Q: The target is a MerR family transcriptional regulator from Pseudonocardiaceae.

Target sequence: MTYAIAQAAERSGLSIDTLRYYERIGLVEPPARDSGGRRSYTDEDLSWLEFLTKLRTTGMPIRMMREYAQLRMRGAGTNSRRRQILIDHRKDVLNRIAELQTCLEALNYKINLYDDMVQEASA

Starting minibinder: PSPEELARRYAKLRNKHFQKWKKRMEAKLRAKAAEVIAAAEAYKNADPKDKKGYSEARIRFENLAGVYRTMLRVFLEFEAILNLPD

Folding the sequences together gives this model.
């Protein structure tokens, strides 16, 4: 199954401009071209794009994504280095979760405080 | 109640909720610190010849230490402002 760039963007959750940018900076190999010279994406291309989107959504910097992509293109000999990149990213994600959870506790405090203040104003 | 009386009541409520929040967060921080200390001890006692086990102990310690530092930083930021009037 092959997809035009608009279909690839829709299915991956990326804009067309982002797909072109990813190609330009080496996150993806240039896709095959159809008979009209237009980009033609495979299911494998979409699976890779979906993975990149998850890495980006979880906050991976573009430079780390580029390093990961370059290593992936070199094949299984780089598995240990790619694993290390994901280990480092997991640490960053864990820290972000801790930050959000701690912020949530403060939000709960403010919500509960305002509930009591509203009750006091009605007394 | 007058605006002045209401302001005094709000300040009392704010301090009550702030102290409750602070106690809860300090307990969470102490519990996390205990996890970090246990992970540090496990890493200290890990056998470097067991390369996978040693690496996993180091990663666990570093992850928990990072989580603790993040919790502490955000707690301190909110501690500085949550008992202030809006």
């Amino acid at each position: 199954m092959t997809y035009a760039i608009a279909q690839a963007a829709e299915r991956s959750g990326l804009s067309i401009d982002t797909l072109r940018y990813y190609e330009r900076i080496g996150l993806v190999e240039p896709p095959a071209r159809d008979s009209g010279g237009r980009r033609s994406y495979t299911d494998e291309d979409l699976s890779w794009l979906e993975f990149l989107t998850k890495l980006r959504t979880t906050g991976m910097p573009i430079r780390m994504m580029r390093e990961y992509a370059q290593l992936r293109m070199r094949g299984a000999g780089t598995n240990s280095r790619r694993r290390q990149i994901l280990i480092d990213h997991r640490k960053d994600v864990l820290n972000r979760i801790a930050e959000l959870q701690t912020c949530l506790e403060a939000l709960n405090y403010k919500i509960n405080l305002y509930d009591d203040m509203v009750q006091e104003a009605s007394a | 109640p007058s605006p002045e009386e209401l302001a005094r009541r709000y300040a009392k409520l704010r301090n009550k909720h702030f102290q409750k929040w602070k106690k809860r967060m300090e307990a969470k921080l102490r519990a996390k610190a205990a996890e970090v200390i246990a992970a540090a001890e496990a890493y200290k006692n890990a056998d470097p010849k067991d390369k996978k086990g040693y690496s996993e102990a180091r990663i666990r310690f570093e992850n928990l230490a990072g989580v603790y530092r993040t919790m502490l930083r955000v707690f301190l930021e909110f501690e500085a402002i949550l008992n202030l009037p809006d």

A: Every structure and binding outcome here is a prediction, and none of these binders has been made or tested.

Q: Take binder swaps H17->R + W21->Y + V67->I. In helix 1, H17 hydrogen-bonds to target D116 and touches Y109, N112 and L113, while W21 meets target E105 and Y109. In helix 2, V67 rests on target L94 and A98.

A: This ranks higher and becomes the current lead. R17 forms a salt bridge with D116, Y21 adds target A106, and I67 keeps valine's partners. The charge pairing plausibly helps, though no swap is isolated.

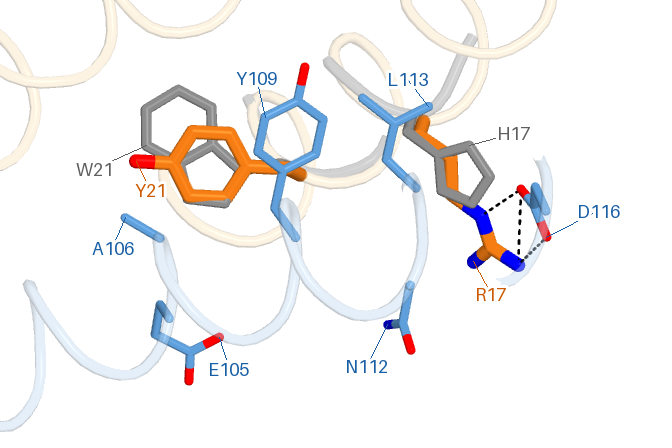
H17->R + W21->Y near target E105, A106, Y109 and D116, with old side chains gray, new ones orange and target residues blue. Only one of the repeated predictions is pictured each time, with dashes for its possible hydrogen bonds; a bond that most other predictions lack is treated as absent in the text.

Q: What about R14->Y + R17->F + V74->R? R14 lies against target L113, R17 pairs with D116, and helix 2's V74 touches E99 and T102.

A: It ranks far lower, with no reliable placement on the target. Phenylalanine cannot pair with D116, which may contribute.

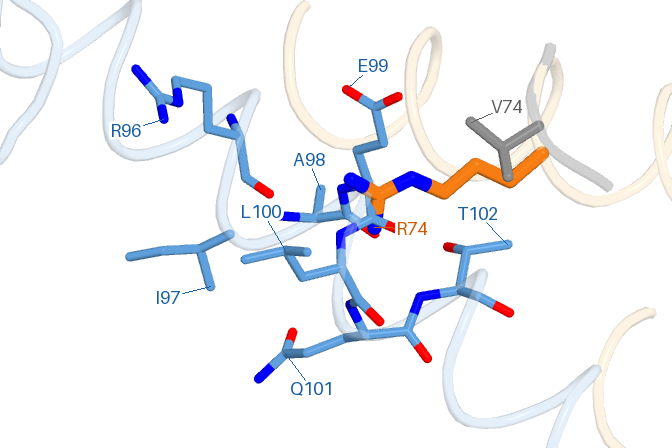
V74->R, overlaid on the earlier design's pose, near target E99 and T102.

Q: And M25->Y + F78->M? M25 meets target E105, and helix 2's F78 covers C103 and A106.

A: The ranking falls sharply. Y25 hydrogen-bonds to target T102, but M78 loses C103 and binder K28 packs less against E105. The bulky tyrosine may shift the fit.

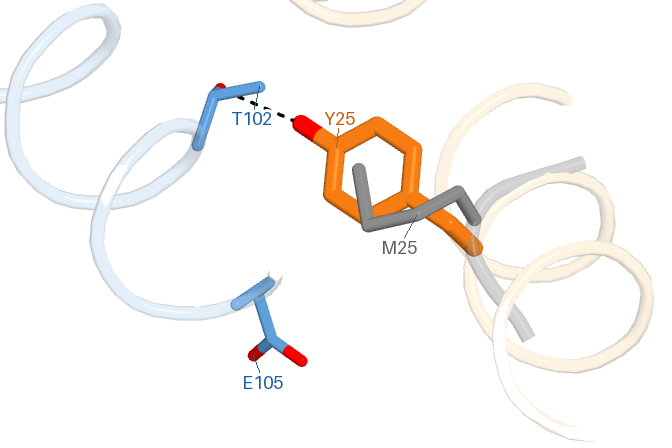
M25->Y beside target T102 and E105.

Q: How does L13->A + R14->M + R17->A fare? L13 touches target D116 and E120, R14 meets L113, and R17 bridges to D116.

A: It ranks much lower, and its binding position is uncertain. The alanines probably remove both packing surface and charge pairing from helix 1.

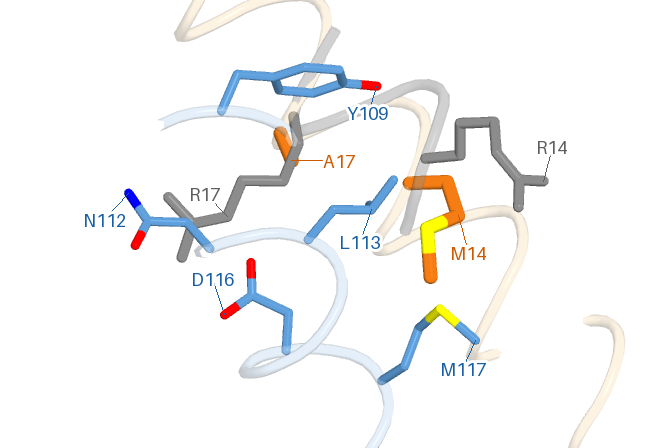
R17->A + R14->M near target Y109, L113 and D116.

Q: Consider I67->Y + V74->W, where I67 sits on target L94 and A98, and V74 on E99 and T102.

A: That ranks lower. Both rings keep those partners, and Y67 adds target I97. The contacts don't explain the drop.

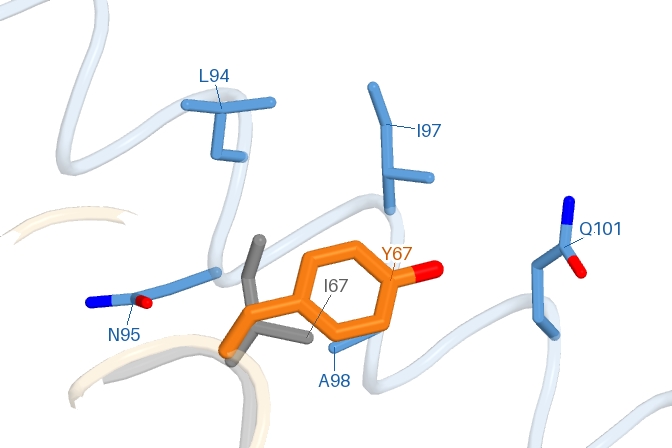
I67->Y near target L94, I97 and A98.

Q: What of Y10->S + F75->H + N83->E? Y10 rests on target M117 and E120, F75 grazes T102, and N83, in the binder's tail loop, brushes Y109.

A: This variant ranks far lower and has no dependable binding pose. Losing the ring against hydrophobic M117 is a plausible cause.

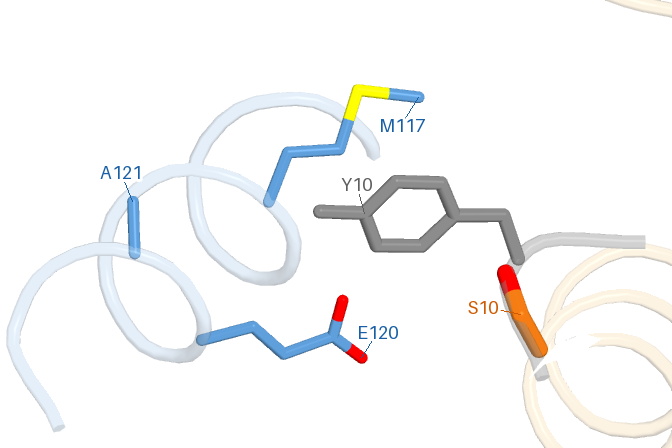
Y10->S near target M117, E120 and A121.

Q: Now Y21->M + D86->F. Y21 spans target E105, A106 and Y109, while the tail's D86 salt-bridges to K110 and hydrogen-bonds to Y114.

A: Its rank drops steeply. M21 keeps only Y109, and F86 makes backbone hydrogen bonds to K110 and Y114 but no salt bridge. Either loss could matter.

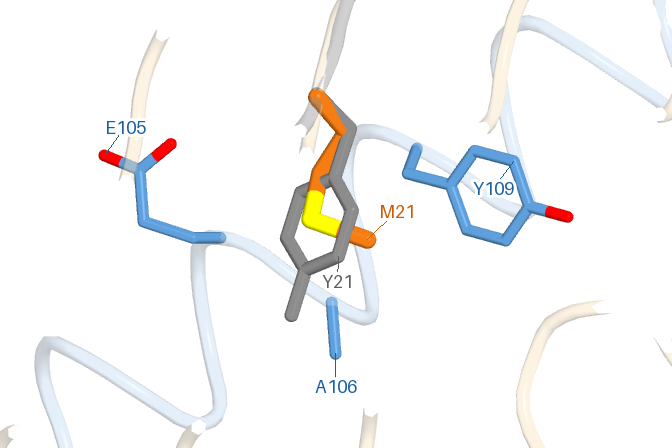
Y21->M beside target E105, A106 and Y109.

Q: How about R14->K + F78->L, whose old side chains touch target L113 and the C103/A106 patch, respectively?

A: It ranks about level with the current lead. Both replacements keep those partners, probably because lysine remains long and positive and leucine remains hydrophobic.

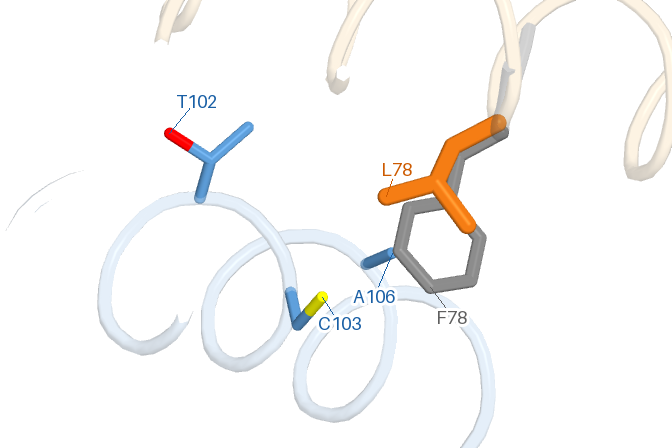
F78->L near target T102, C103 and A106.

Q: And F18->W + F78->W + L82->W? F18 touches target Y109, F78 covers C103 and A106, and the tail's L82 meets A106, Y109 and K110.

A: The ranking hardly moves. W18 and W78 retain their partners, while W82 loses A106 and a backbone hydrogen bond to Y109. There seems to be room for bulk, with no net reward.

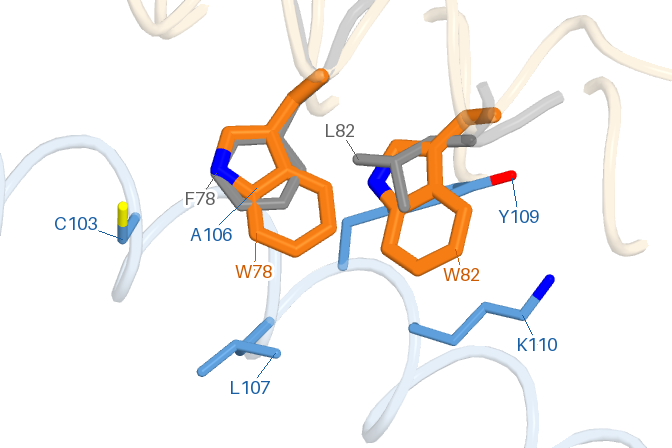
L82->W + F78->W near target C103, A106, Y109 and K110.

Q: What happens with R14->V + N83->M + D86->Y? R14 meets target L113, N83 skims Y109, and D86 holds K110 and Y114.

A: It ranks lower. V14 and M83 keep similar contacts, and Y86 makes a backbone hydrogen bond to Y114. The missing K110 salt bridge is a likely cost.

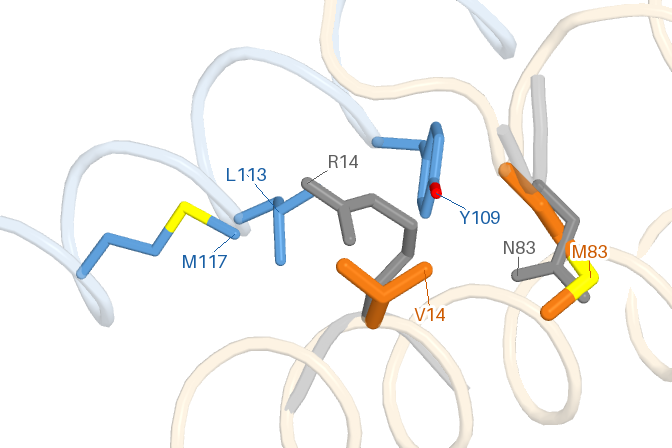
R14->V + N83->M near target Y109, L113 and M117.

Q: Take R9->E + I59->P. R9 salt-bridges to target E120, and helix 2's I59 lies on I87.

A: The pair ranks lower. E9 puts a negative charge beside E120, and P59 only grazes target R90. Repulsion and lost packing may both contribute.

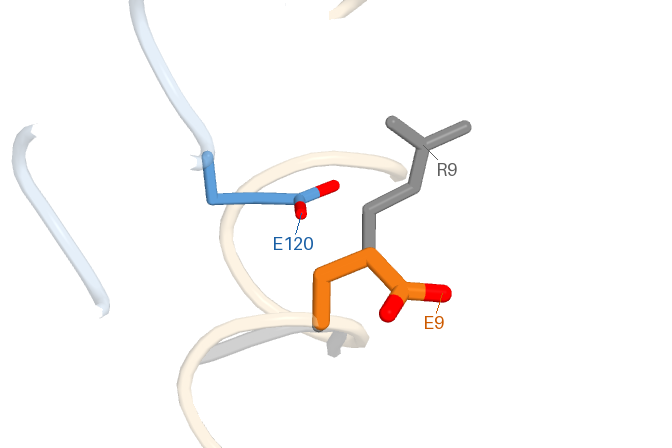
R9->E beside target E120.

Q: What about M25->Y + I59->W + V74->H? M25 touches target E105, I59 meets I87, and V74 contacts E99 and T102.

A: This ranks far lower. Y25 makes little contact, W59 shifts to target R90 and L94, and H74 loses E99. Binder Y21 and K28 also lose packing on E105, suggesting that the larger side chains disturb the fit.

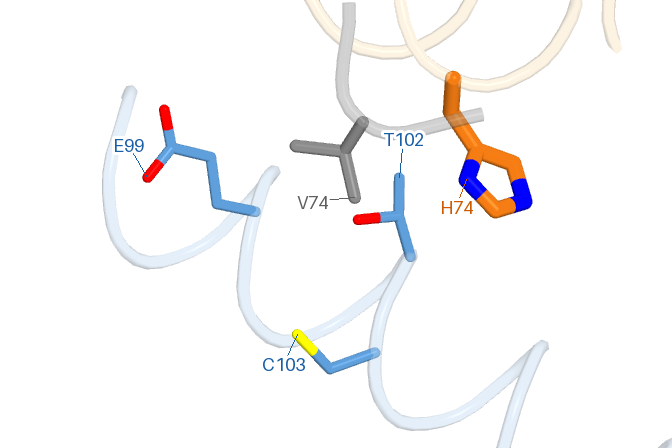
V74->H near target E99, T102 and C103.

Q: And R17->S + G66->N + D86->E? R17 pairs with target D116, helix 2's G66 brushes N95, and D86 pairs with K110.

A: It comes out lower. S17 touches only target Y109, N66 skims K91 and N95, and E86 finds no stable partner. The lost salt bridges probably matter, and negative charge alone does not preserve D86's contacts.

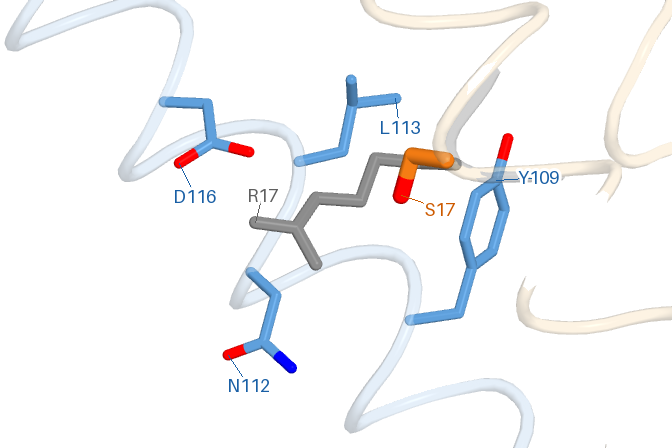
R17->S near target Y109, N112, L113 and D116.

Q: How does F78->H + E79->K do? F78 covers target C103 and A106, while neighboring E79 has no lasting target contact.

A: It ranks higher, so both swaps carry forward into the current lead. H78 keeps the same partners and K79 makes no lasting contact, leaving the gain unexplained. The added positive charge might suit this acidic stretch of the target.

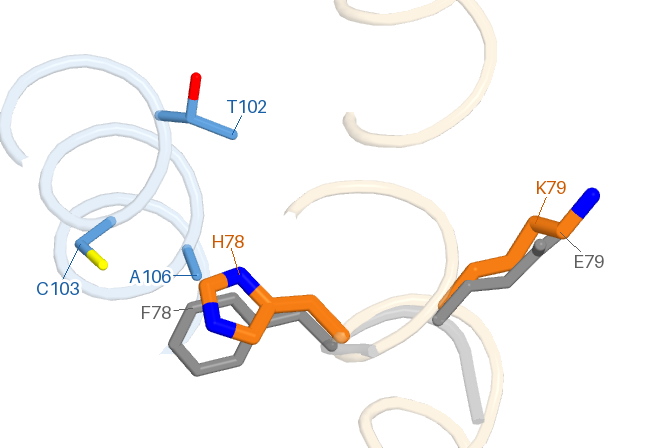
F78->H + E79->K near target T102, C103 and A106.

Q: Consider L13->E + L82->K. L13 lies on target D116 and E120, and L82 on A106, Y109 and K110.

A: The variant ranks far lower. E13 sits near the like-charged D116, K82 loses steady contact, and binder R9 loses its E120 salt bridge. Both new charges probably clash with their surroundings.

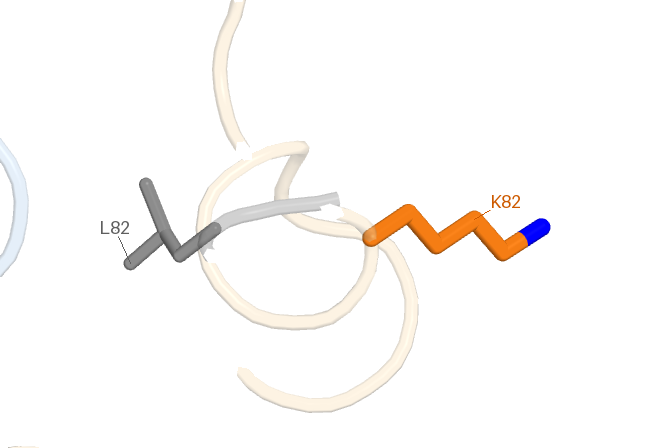
L82->K, with the old binder overlaid on the new pose and no target residue close enough to draw.

Q: What of L6->W + H78->Y? Helix 1's L6 just grazes target E120 and A121, and H78 covers C103 and A106.

A: That ranks lower. W6 packs more fully on E120 and A121, and Y78 keeps histidine's partners, so the contacts offer no clear reason.

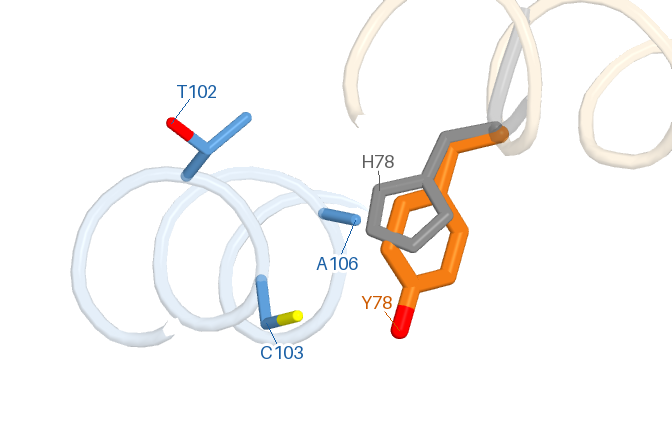
H78->Y near target T102, C103 and A106.

Q: Now Y10->R + K28->E + F75->D. Y10 rests on target M117 and E120, K28 salt-bridges to E105, and F75 skims T102.

A: It ranks below the current lead. R10 has no consistent partner, E28 faces the like-charged E105, and D75 still skims T102. Lost packing and repulsion are both plausible causes.

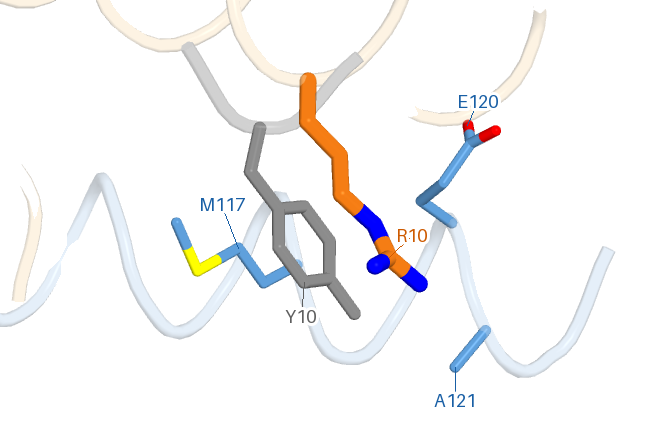
Y10->R near target M117, E120 and A121.

Q: And F18->L + N63->V, where F18 touches target Y109 and helix 2's N63 touches L94?

A: This ranks lower. L18 keeps Y109, V63 moves to target K91, and binder L82 loses its backbone hydrogen bond to Y109. Smaller side chains may support the fit less well.

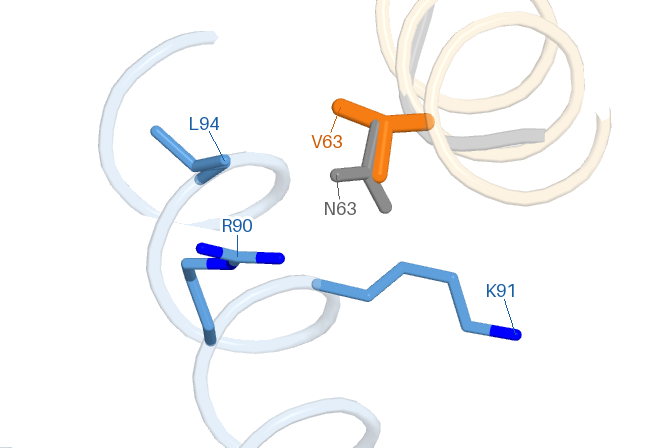
N63->V near target R90, K91 and L94.

Q: Which design is best overall?

A: The one carrying H17->R + W21->Y + V67->I + F78->H + E79->K. It ranks far higher than the start, with a confidently predicted interface.

Final sequence: PSPEELARRYAKLRNKRFQKYKKRMEAKLRAKAAEVIAAAEAYKNADPKDKKGYSEARIRFENLAGIYRTMLRVFLEHKAILNLPD

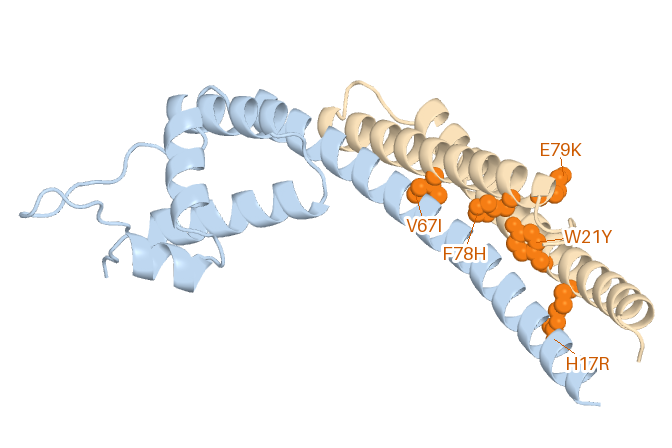
The final complex, with the target pale blue, the binder pale orange and side chains that differ from the start as orange spheres.

Q: What does this target want from a binder?

A: Since every variant combines swaps, single-position preferences are inferences. The predictions favor positive side chains along binder helix 1, with R9 facing target E120, R17 facing D116, and R24 and K28 facing E105. Between them, they favor leucine at binder position 13 and aromatics at 10, 18 and 21, covering target M117 and Y109.

On helix 2, they favor moderately sized hydrophobics, with binder I59 on target I87, I67 on L94 and A98, and V74 on E99 and T102. Position 78 tolerates several shapes, and the best design pairs histidine there with K79. The tail does well with a hydrophobic residue at 82 and with D86 reaching target K110 and Y114.

The predictions argue against acidic residues at binder positions 9, 13 and 28, lysine at 82, stripping the side chain at 10 or 17, and bulky rings at 25, 67 or 74.